# Editing a minibinder against a SnoaL-like protein

The target is a SnoaL-like domain-containing protein from Euzebya, possibly one domain of a longer chain.

Target sequence: MPDSPASEPRPTNPRATVEAYFAAVNARDFDALAALFAEDATFSPVGSRDRQGRADIAAYYPPLLAGFERGTDTPTRISVADRVVTVEIGFEGRTVGGADIAFDAVDVFDIDEDGHIARLSLWYDTRDVARQVRAANG

The starting binder has 69 residues and meets the target with two helices.

Starting sequence: SPVIERRLRIAQRIAKELFDIVSGLEEILEDLKESGGDPEEYAMVEDIHDFLDWAYVKTVLYAGALMQQ

Predicted starting complex, target first:
Amino acid sequence: MPDSPASEPRPTNPRATVEAYFAAVNARDFDALAALFAEDATFSPVGSRDRQGRADIAAYYPPLLAGFERGTDTPTRISVADRVVTVEIGFEGRTVGGADIAFDAVDVFDIDEDGHIARLSLWYDTRDVARQVRAANG
Amino acid sequence: SPVIERRLRIAQRIAKELFDIVSGLEEILEDLKESGGDPEEYAMVEDIHDFLDWAYVKTVLYAGALMQQ
Repeated sequence: MPDSPASEPRPTNPRATVEAYFAAVNARDFDALAALFAEDATFSPVGSRDRQGRADIAAYYPPLLAGFERGTDTPTRISVADRVVTVEIGFEGRTVGGADIAFDAVDVFDIDEDGHIARLSLWYDTRDVARQVRAANG
Repeated sequence: SPVIERRLRIAQRIAKELFDIVSGLEEILEDLKESGGDPEEYAMVEDIHDFLDWAYVKTVLYAGALMQQ
């Protein structure tokens, strides 16, 4: 398929950035993941502190994912409104301790004109996740 | 590594302690529900329960990360 005409200085595709984000997370490619964020991006993951700046945001992922022996985020619905991409996600994974975890989440991405993530928020039911982990370990 | 192994043992102990604390809070919540207890008391205990339950999850994930070292 042809690319969009170059009617702007640097054409960007918000959906492509978001698809690259999930590819990087699922591959545990933390360098690729960090590069998708704007230098001054903001990040609001439910159940954890807000983060500011590419380095602070990138540091969220390695220790989190290291707690899972496997985990996959599957986008199930992607909605694009201008440069905001909202993604419904099914997560499925297994903690290193052996707990099988599955839950639905919503990610909201603001993509800047350079094609970087300027803002990201993650939303899911932390109580549901906690119940699953506790049930598996009880 | 002896240092990582020590942190792992501490994290696993903390996770077990948190599990037991959260279970105790669930007993209080069930008692309040069965007795038709004060909704404000239920909300207060539920708040404590939810914070500690999430702390438990974070501790489990930290222990898992140490095991991958």

The site includes a target helix running from T126 to N137, a helical patch around L64 and A66, and loop residues such as G47, S48, F68 and V96. Binder helix 2 lies across these, while helix 1 approaches R134.

Every structure and outcome here is a model's prediction, and none has been checked by experiment. Each mutant is compared with the parent, the best design so far. All edits are to the binder.

## 1. S23T, E26D, V57Y and L61I

Together, S23T, E26D, V57Y and L61I rank higher than the starting design. On helix 1, T23 hydrogen-bonds to target R134, which serine only grazed, and the shorter D26 keeps the salt bridge to that arginine.

On helix 2, Y57 retains valine's contacts with target A130 and V133 and also reaches V129. I61 stays against target F68 but trades G67 for L64. Fuller hydrophobic packing may help, though no single edit can take the credit. This mutant becomes the parent.

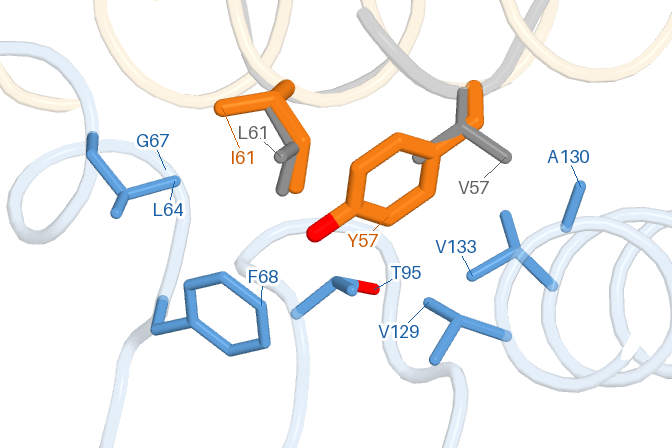
L61I and V57Y near target L64, F68, V129 and V133, with old side chains gray, new ones orange and target residues blue. In every panel, a dashed line is a polar contact in that particular model; the discussion ignores those that don't recur across predictions.

## 2. Y57H

Y57H ranks far lower, and the model cannot place the binder with confidence. The parent's tyrosine covers target V129, A130 and V133. Histidine is smaller and more polar, so it probably suits this nonpolar patch poorly, even though it is also aromatic. Y57 stays.

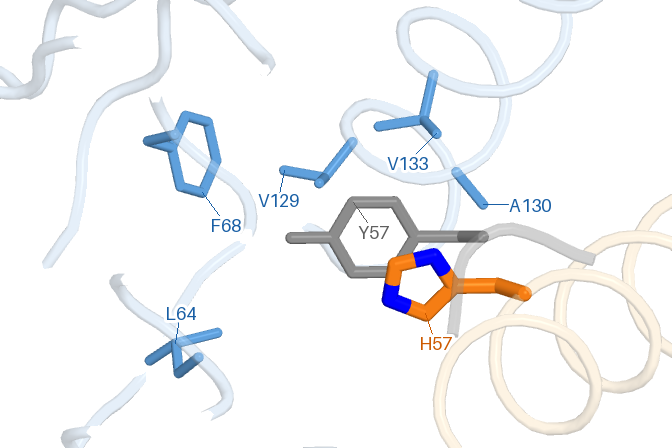
Y57H beside target V129, A130 and V133.

## 3. F19L, V22N, D50E and Y56F

The mutant carrying F19L, V22N, D50E and Y56F ranks lower. L19 keeps target R134 but loses G138, and N22 only brushes the arginine that valine rested on. F56 still packs against the target helix, but has no hydroxyl to hydrogen-bond with N137.

E50 preserves the salt bridge to target R127, while binder E46 loses its own and binder D53 loses contact with target A130. These small losses may add up, and the parent is kept.

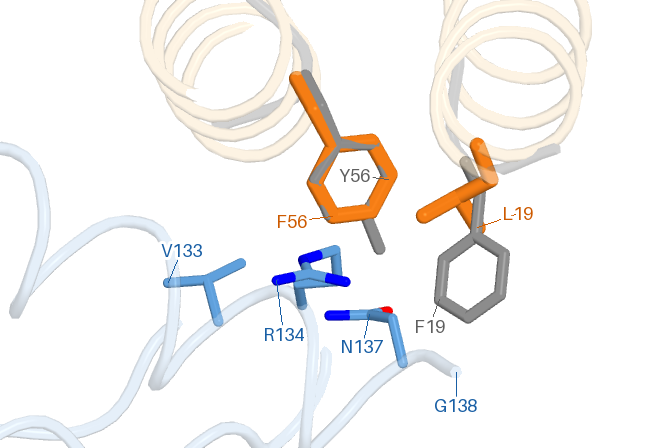
Y56F and F19L near target V133, R134, N137 and G138.

## 4. G64I

With G64I, the design ranks far lower and has no reliable pose. Binder G64, in helix 2, sits just within reach of target A66, G67 and V96. Glycine probably lets the helix approach closely where a branched side chain has no room, so it remains.

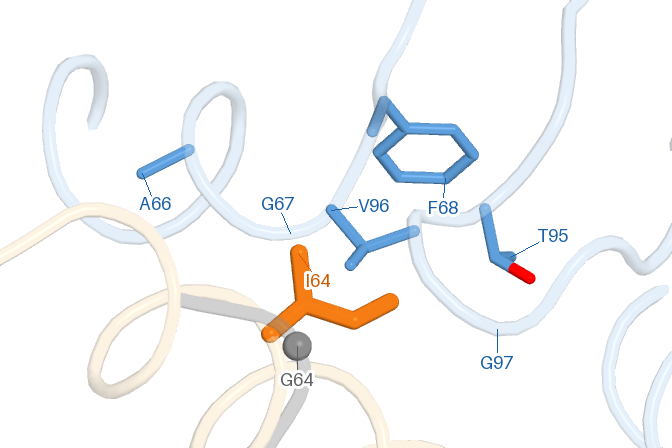
G64I laid onto the parent's pose, near target A66, G67 and V96.

## 5. D53E, W54F, Y57V and I61L

Combining D53E, W54F, Y57V and I61L gives a mutant that ranks far lower. No trustworthy pose emerges, so only the old contacts can guide us. Binder D53 touches target A130, while W54 lies against target G47, Y124, T126 and V129 and hydrogen-bonds to the G47 backbone.

Phenylalanine cannot donate that bond, and positions 57 and 61 return to their starting residues. Thinner packing along helix 2 is a plausible cause, but the effects cannot be separated. All four edits are dropped.

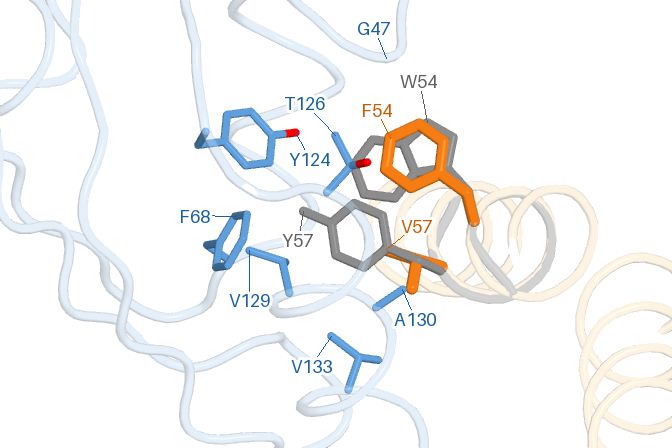
W54F and Y57V near target G47, Y124, T126, V129 and V133.

## 6. F19N

F19N ranks about level with the parent. Packing against target R134 and G138 gives way to hydrogen bonds with R134, and binder Q68 picks up a contact with target A66. Polar bonding seems to make up for the missing ring. With nothing gained overall, F19 stays.

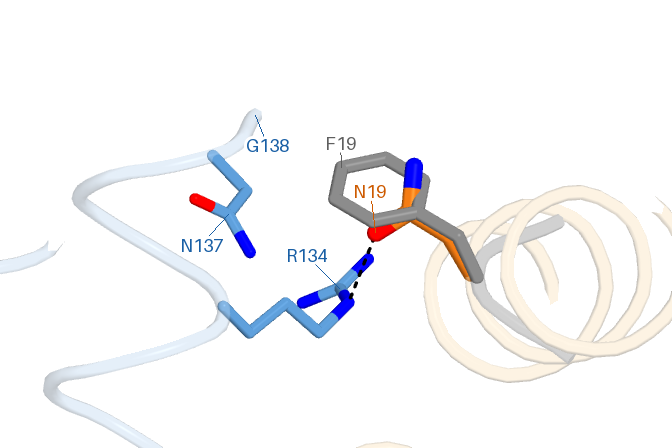
F19N beside target R134, N137 and G138.

## 7. Y56N, I61R, A65E and Q68Y

Y56N, I61R, A65E and Q68Y together rank far lower, leaving the binder's position uncertain. In the parent, Y56 lies on target V133 and R134 and bonds to N137. Binder I61 meets target L64 and F68, binder A65 meets A66, and binder Q68 meets V96.

The edits shrink an aromatic residue, enlarge the glutamine and put charges against nonpolar surface. Any of these could disrupt the fit, and none is retained.

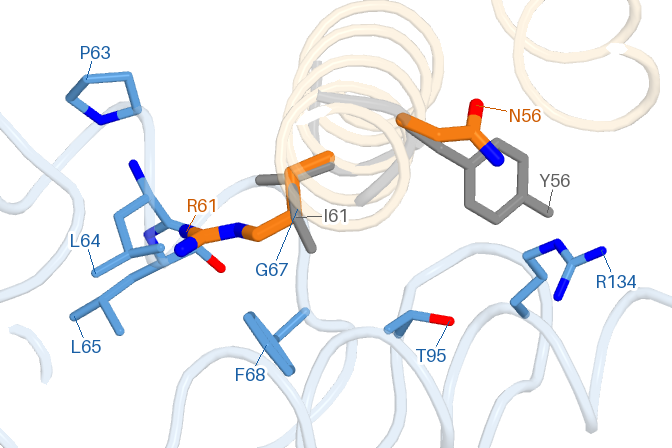
I61R and Y56N laid onto the parent's pose, with target L64, F68 and R134.

## 8. F19Y

The ranking hardly moves with F19Y. Tyrosine rests on target R134 and G138 just as phenylalanine does, and its hydroxyl finds no new partner. The parent is unchanged.

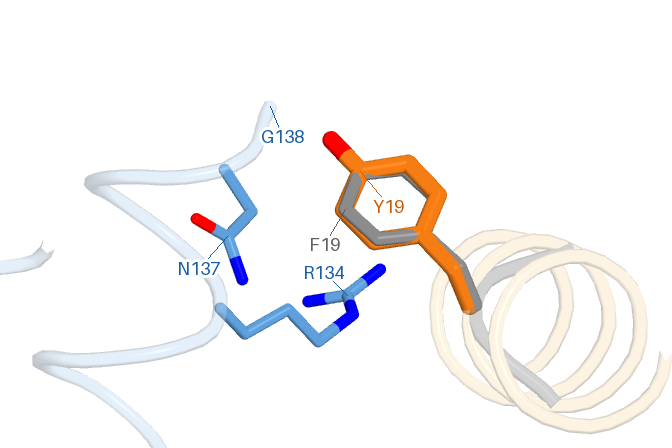
F19Y next to target R134, N137 and G138.

## 9. T59L

T59L ranks higher. Neither residue at this helix 2 position touches the target consistently, and binder Y56 even loses its contact with target V133, so the interface does not explain the gain. Leucine favors helices more than threonine does and may steady the binder itself. This mutant is the new parent.

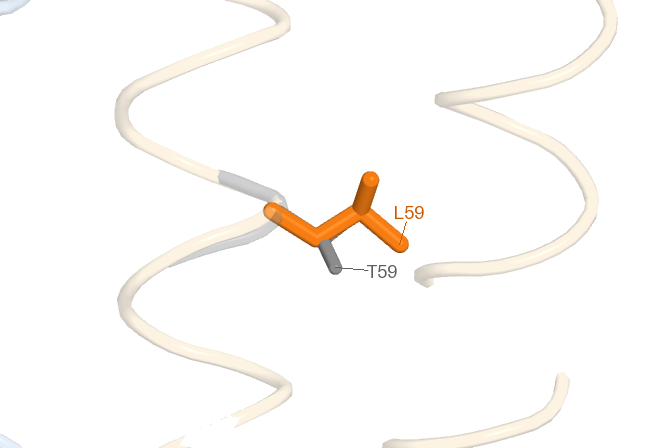
T59L, with no target residue close enough to be drawn.

## 10. F19N, W54F, V60T and I61L

This mutant, with F19N, W54F, V60T and I61L, ranks far lower. F54 keeps target G47 and T126 but gives up Y124, V129 and the backbone hydrogen bond. Binder K58 also loses its bond to target S48. T60 only skims target V133, where valine packed, and L61 shifts from target L64 to G67.

N19 again bonds to target R134. Since that edit was neutral in an earlier parent, the helix 2 edits are the likelier cause. The set is discarded.

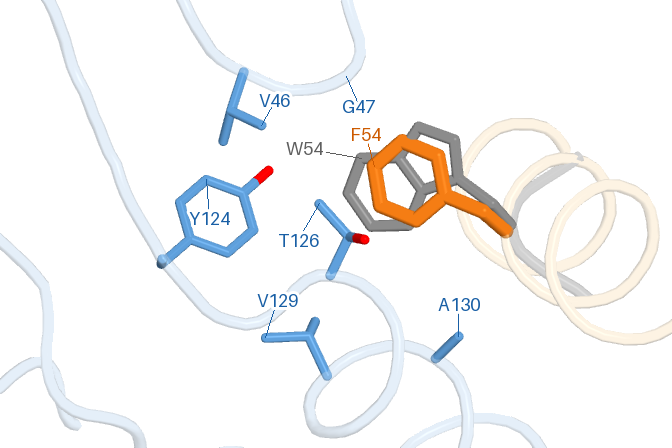
W54F among target G47, Y124, T126 and V129.

## 11. D26P, D47Q, G64H and Q68W

The design ranks far lower after D26P, D47Q, G64H and Q68W, and yields no dependable pose. Proline removes the acid that pairs with target R134 and may distort helix 1. Binder D47 has no lasting target contact in this parent.

Histidine fills the narrow gap at binder position 64, and tryptophan adds bulk beside target V96. Crowding would agree with the G64I result, but it is not isolated here. The parent stands.

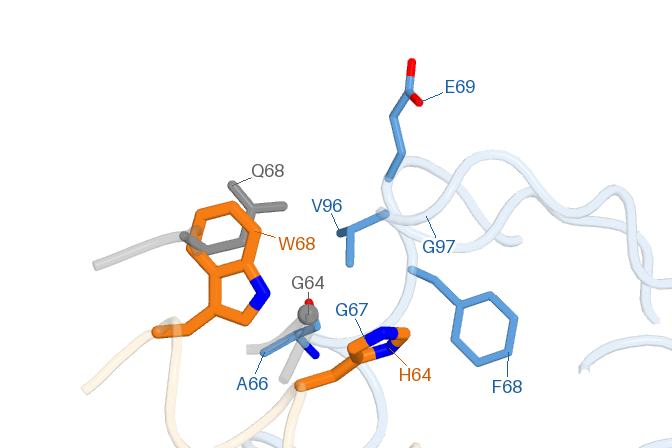
Q68W and G64H near target A66, G67, F68 and V96.

## 12. F19D, D53L, W54F and A65K

Made together, F19D, D53L, W54F and A65K rank far lower. D19 gains a salt bridge to target R134, while L53 gives one up and packs on A130, R131 and R134. K65 reaches target P63 as well as A66.

F54 again loses target Y124, V129 and the bond to G47, and binder K58 again lets go of target S48. The repetition casts suspicion on W54F, although it never appears alone. Nothing is carried forward.

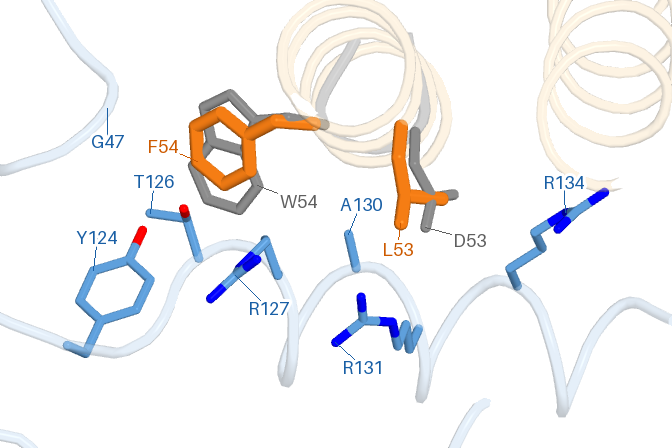
W54F and D53L with target G47, Y124, T126, A130 and R134.

## 13. E46V

E46V leaves the ranking essentially unchanged. The binder's glutamate, in helix 2, paired with target R127 in the starting design, but it has no stable partner in this parent, and neither does valine. The charge appears dispensable, though E46 stays.

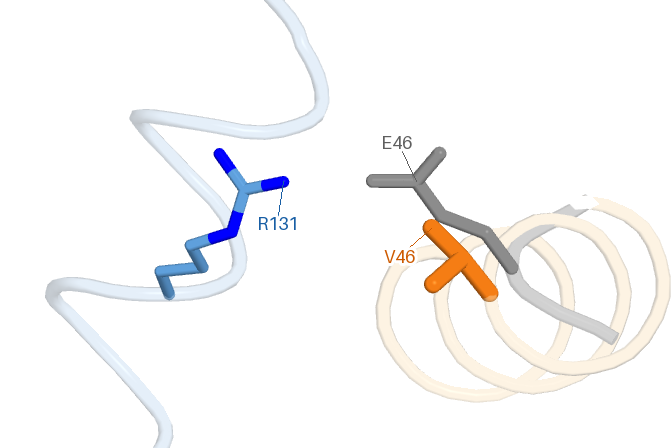
E46V with target R131.

## 14. A65E

On its own, A65E ranks far lower. Alanine sits against target A66, and glutamate extends to P63 as well. The likely cost is a long, charged side chain on a nonpolar patch with no opposite charge to meet it, so added contact need not help. Alanine is kept.

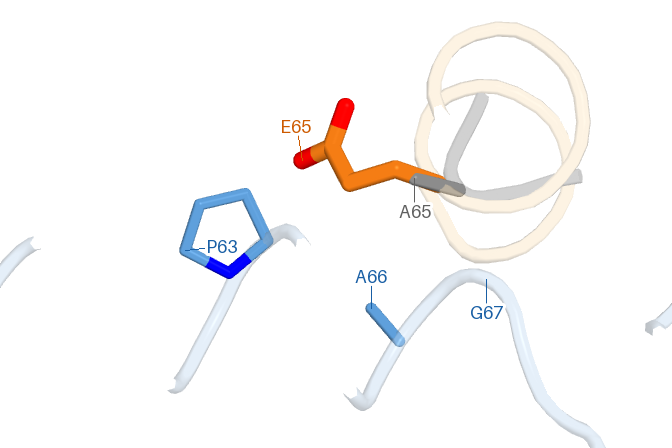
A65E beside target P63, A66 and G67.

## 15. D53E

The single edit D53E ranks higher. Glutamate keeps aspartate's contact with target A130 and its salt bridge to R134, and its extra methylene allows packing along R131 and R134. Binder Y56 also regains target V133.

The longer acid seems to fit this basic stretch better. It was also part of mutant 5, a reminder that a low-ranking combination can hide a useful edit. This mutant becomes the parent.

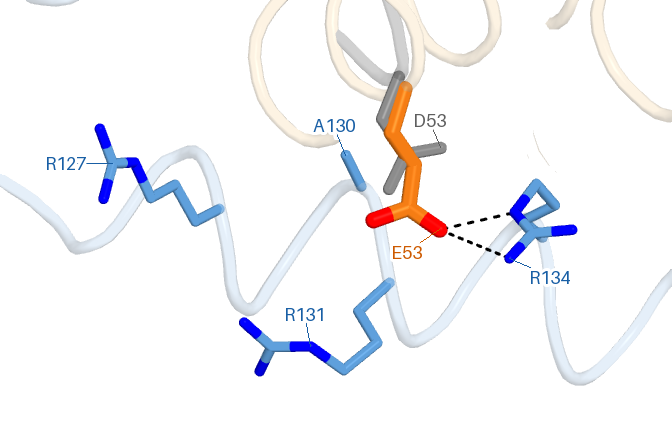
D53E among target R127, A130, R131 and R134.

## 16. F19P

Introducing F19P makes the design rank far lower. Phenylalanine covers target R134, N137 and G138, whereas proline scarcely reaches R134, and binder K58 loses a hydrogen bond to the target's G47 backbone. Because asparagine was tolerated here, losing the ring is probably less important than proline disturbing helix 1. F19 remains.

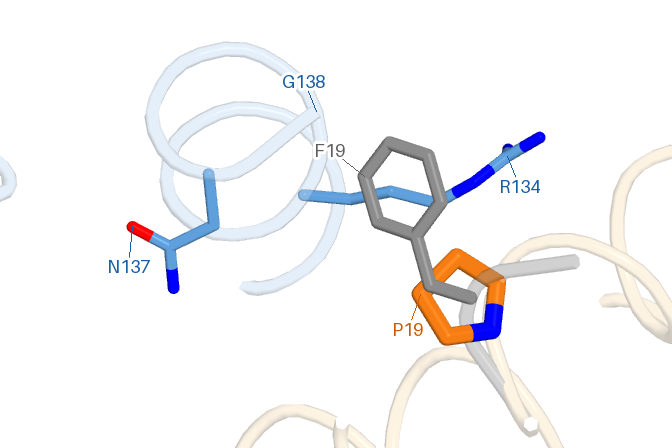
F19P near target R134, N137 and G138.

## 17. V22A

V22A ranks lower. Alanine still touches target R134 from helix 1, but offers less nonpolar surface than valine, which may loosen the fit. Binder E46 regains its salt bridge to target R127, while binder K58 loses its bond to the G47 backbone. Valine is retained.

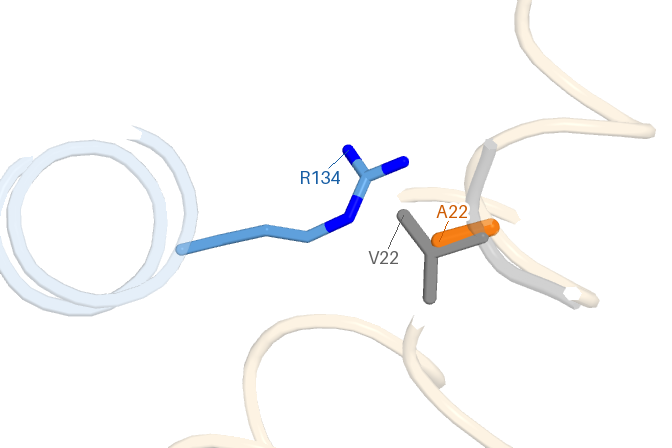
V22A beside target R134.

## What this target wants from a binder

The best design is mutant 15, which carries S23T, E26D, D53E, V57Y, T59L and L61I. It ranks far higher than the start, with a confidently predicted interface.

Final sequence: SPVIERRLRIAQRIAKELFDIVTGLDEILEDLKESGGDPEEYAMVEDIHDFLEWAYYKLVIYAGALMQQ

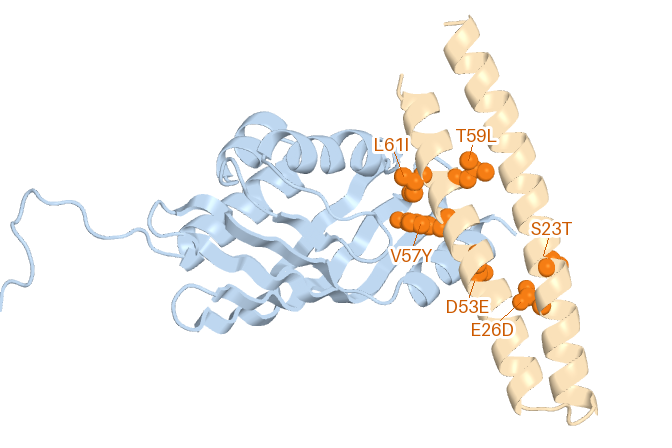
The final complex, with the target pale blue, the binder pale orange and side chains that differ from the start as orange spheres.

The predictions favor surrounding the target's arginines with acids and close packing. Binder D26 and E53 pair with R134, T23 hydrogen-bonds to it, and V22 rests against it. Binder D47 and D50 pair with R127. Single edits support glutamate over aspartate at 53 and valine over alanine at 22.

Along helix 2, the models favor aromatic and hydrophobic side chains. W54 bridges the target's G47 loop and T126, with K58 bonding to the same loop. Y56 bonds to target N137, Y57 and V60 cover V133, and I61 meets L64 and F68. Positions 54, 56, 60 and 61 changed only in groups, so their individual roles are less certain. Leucine is favored at 59, away from the target.

Binder positions 64 and 65 appear to need small residues, glycine and alanine, while 46 is more permissive and 19 accepts phenylalanine, tyrosine or asparagine. The predictions argue against bulk at 64, a long charged side chain at 65, histidine at 57 and proline within helix 1.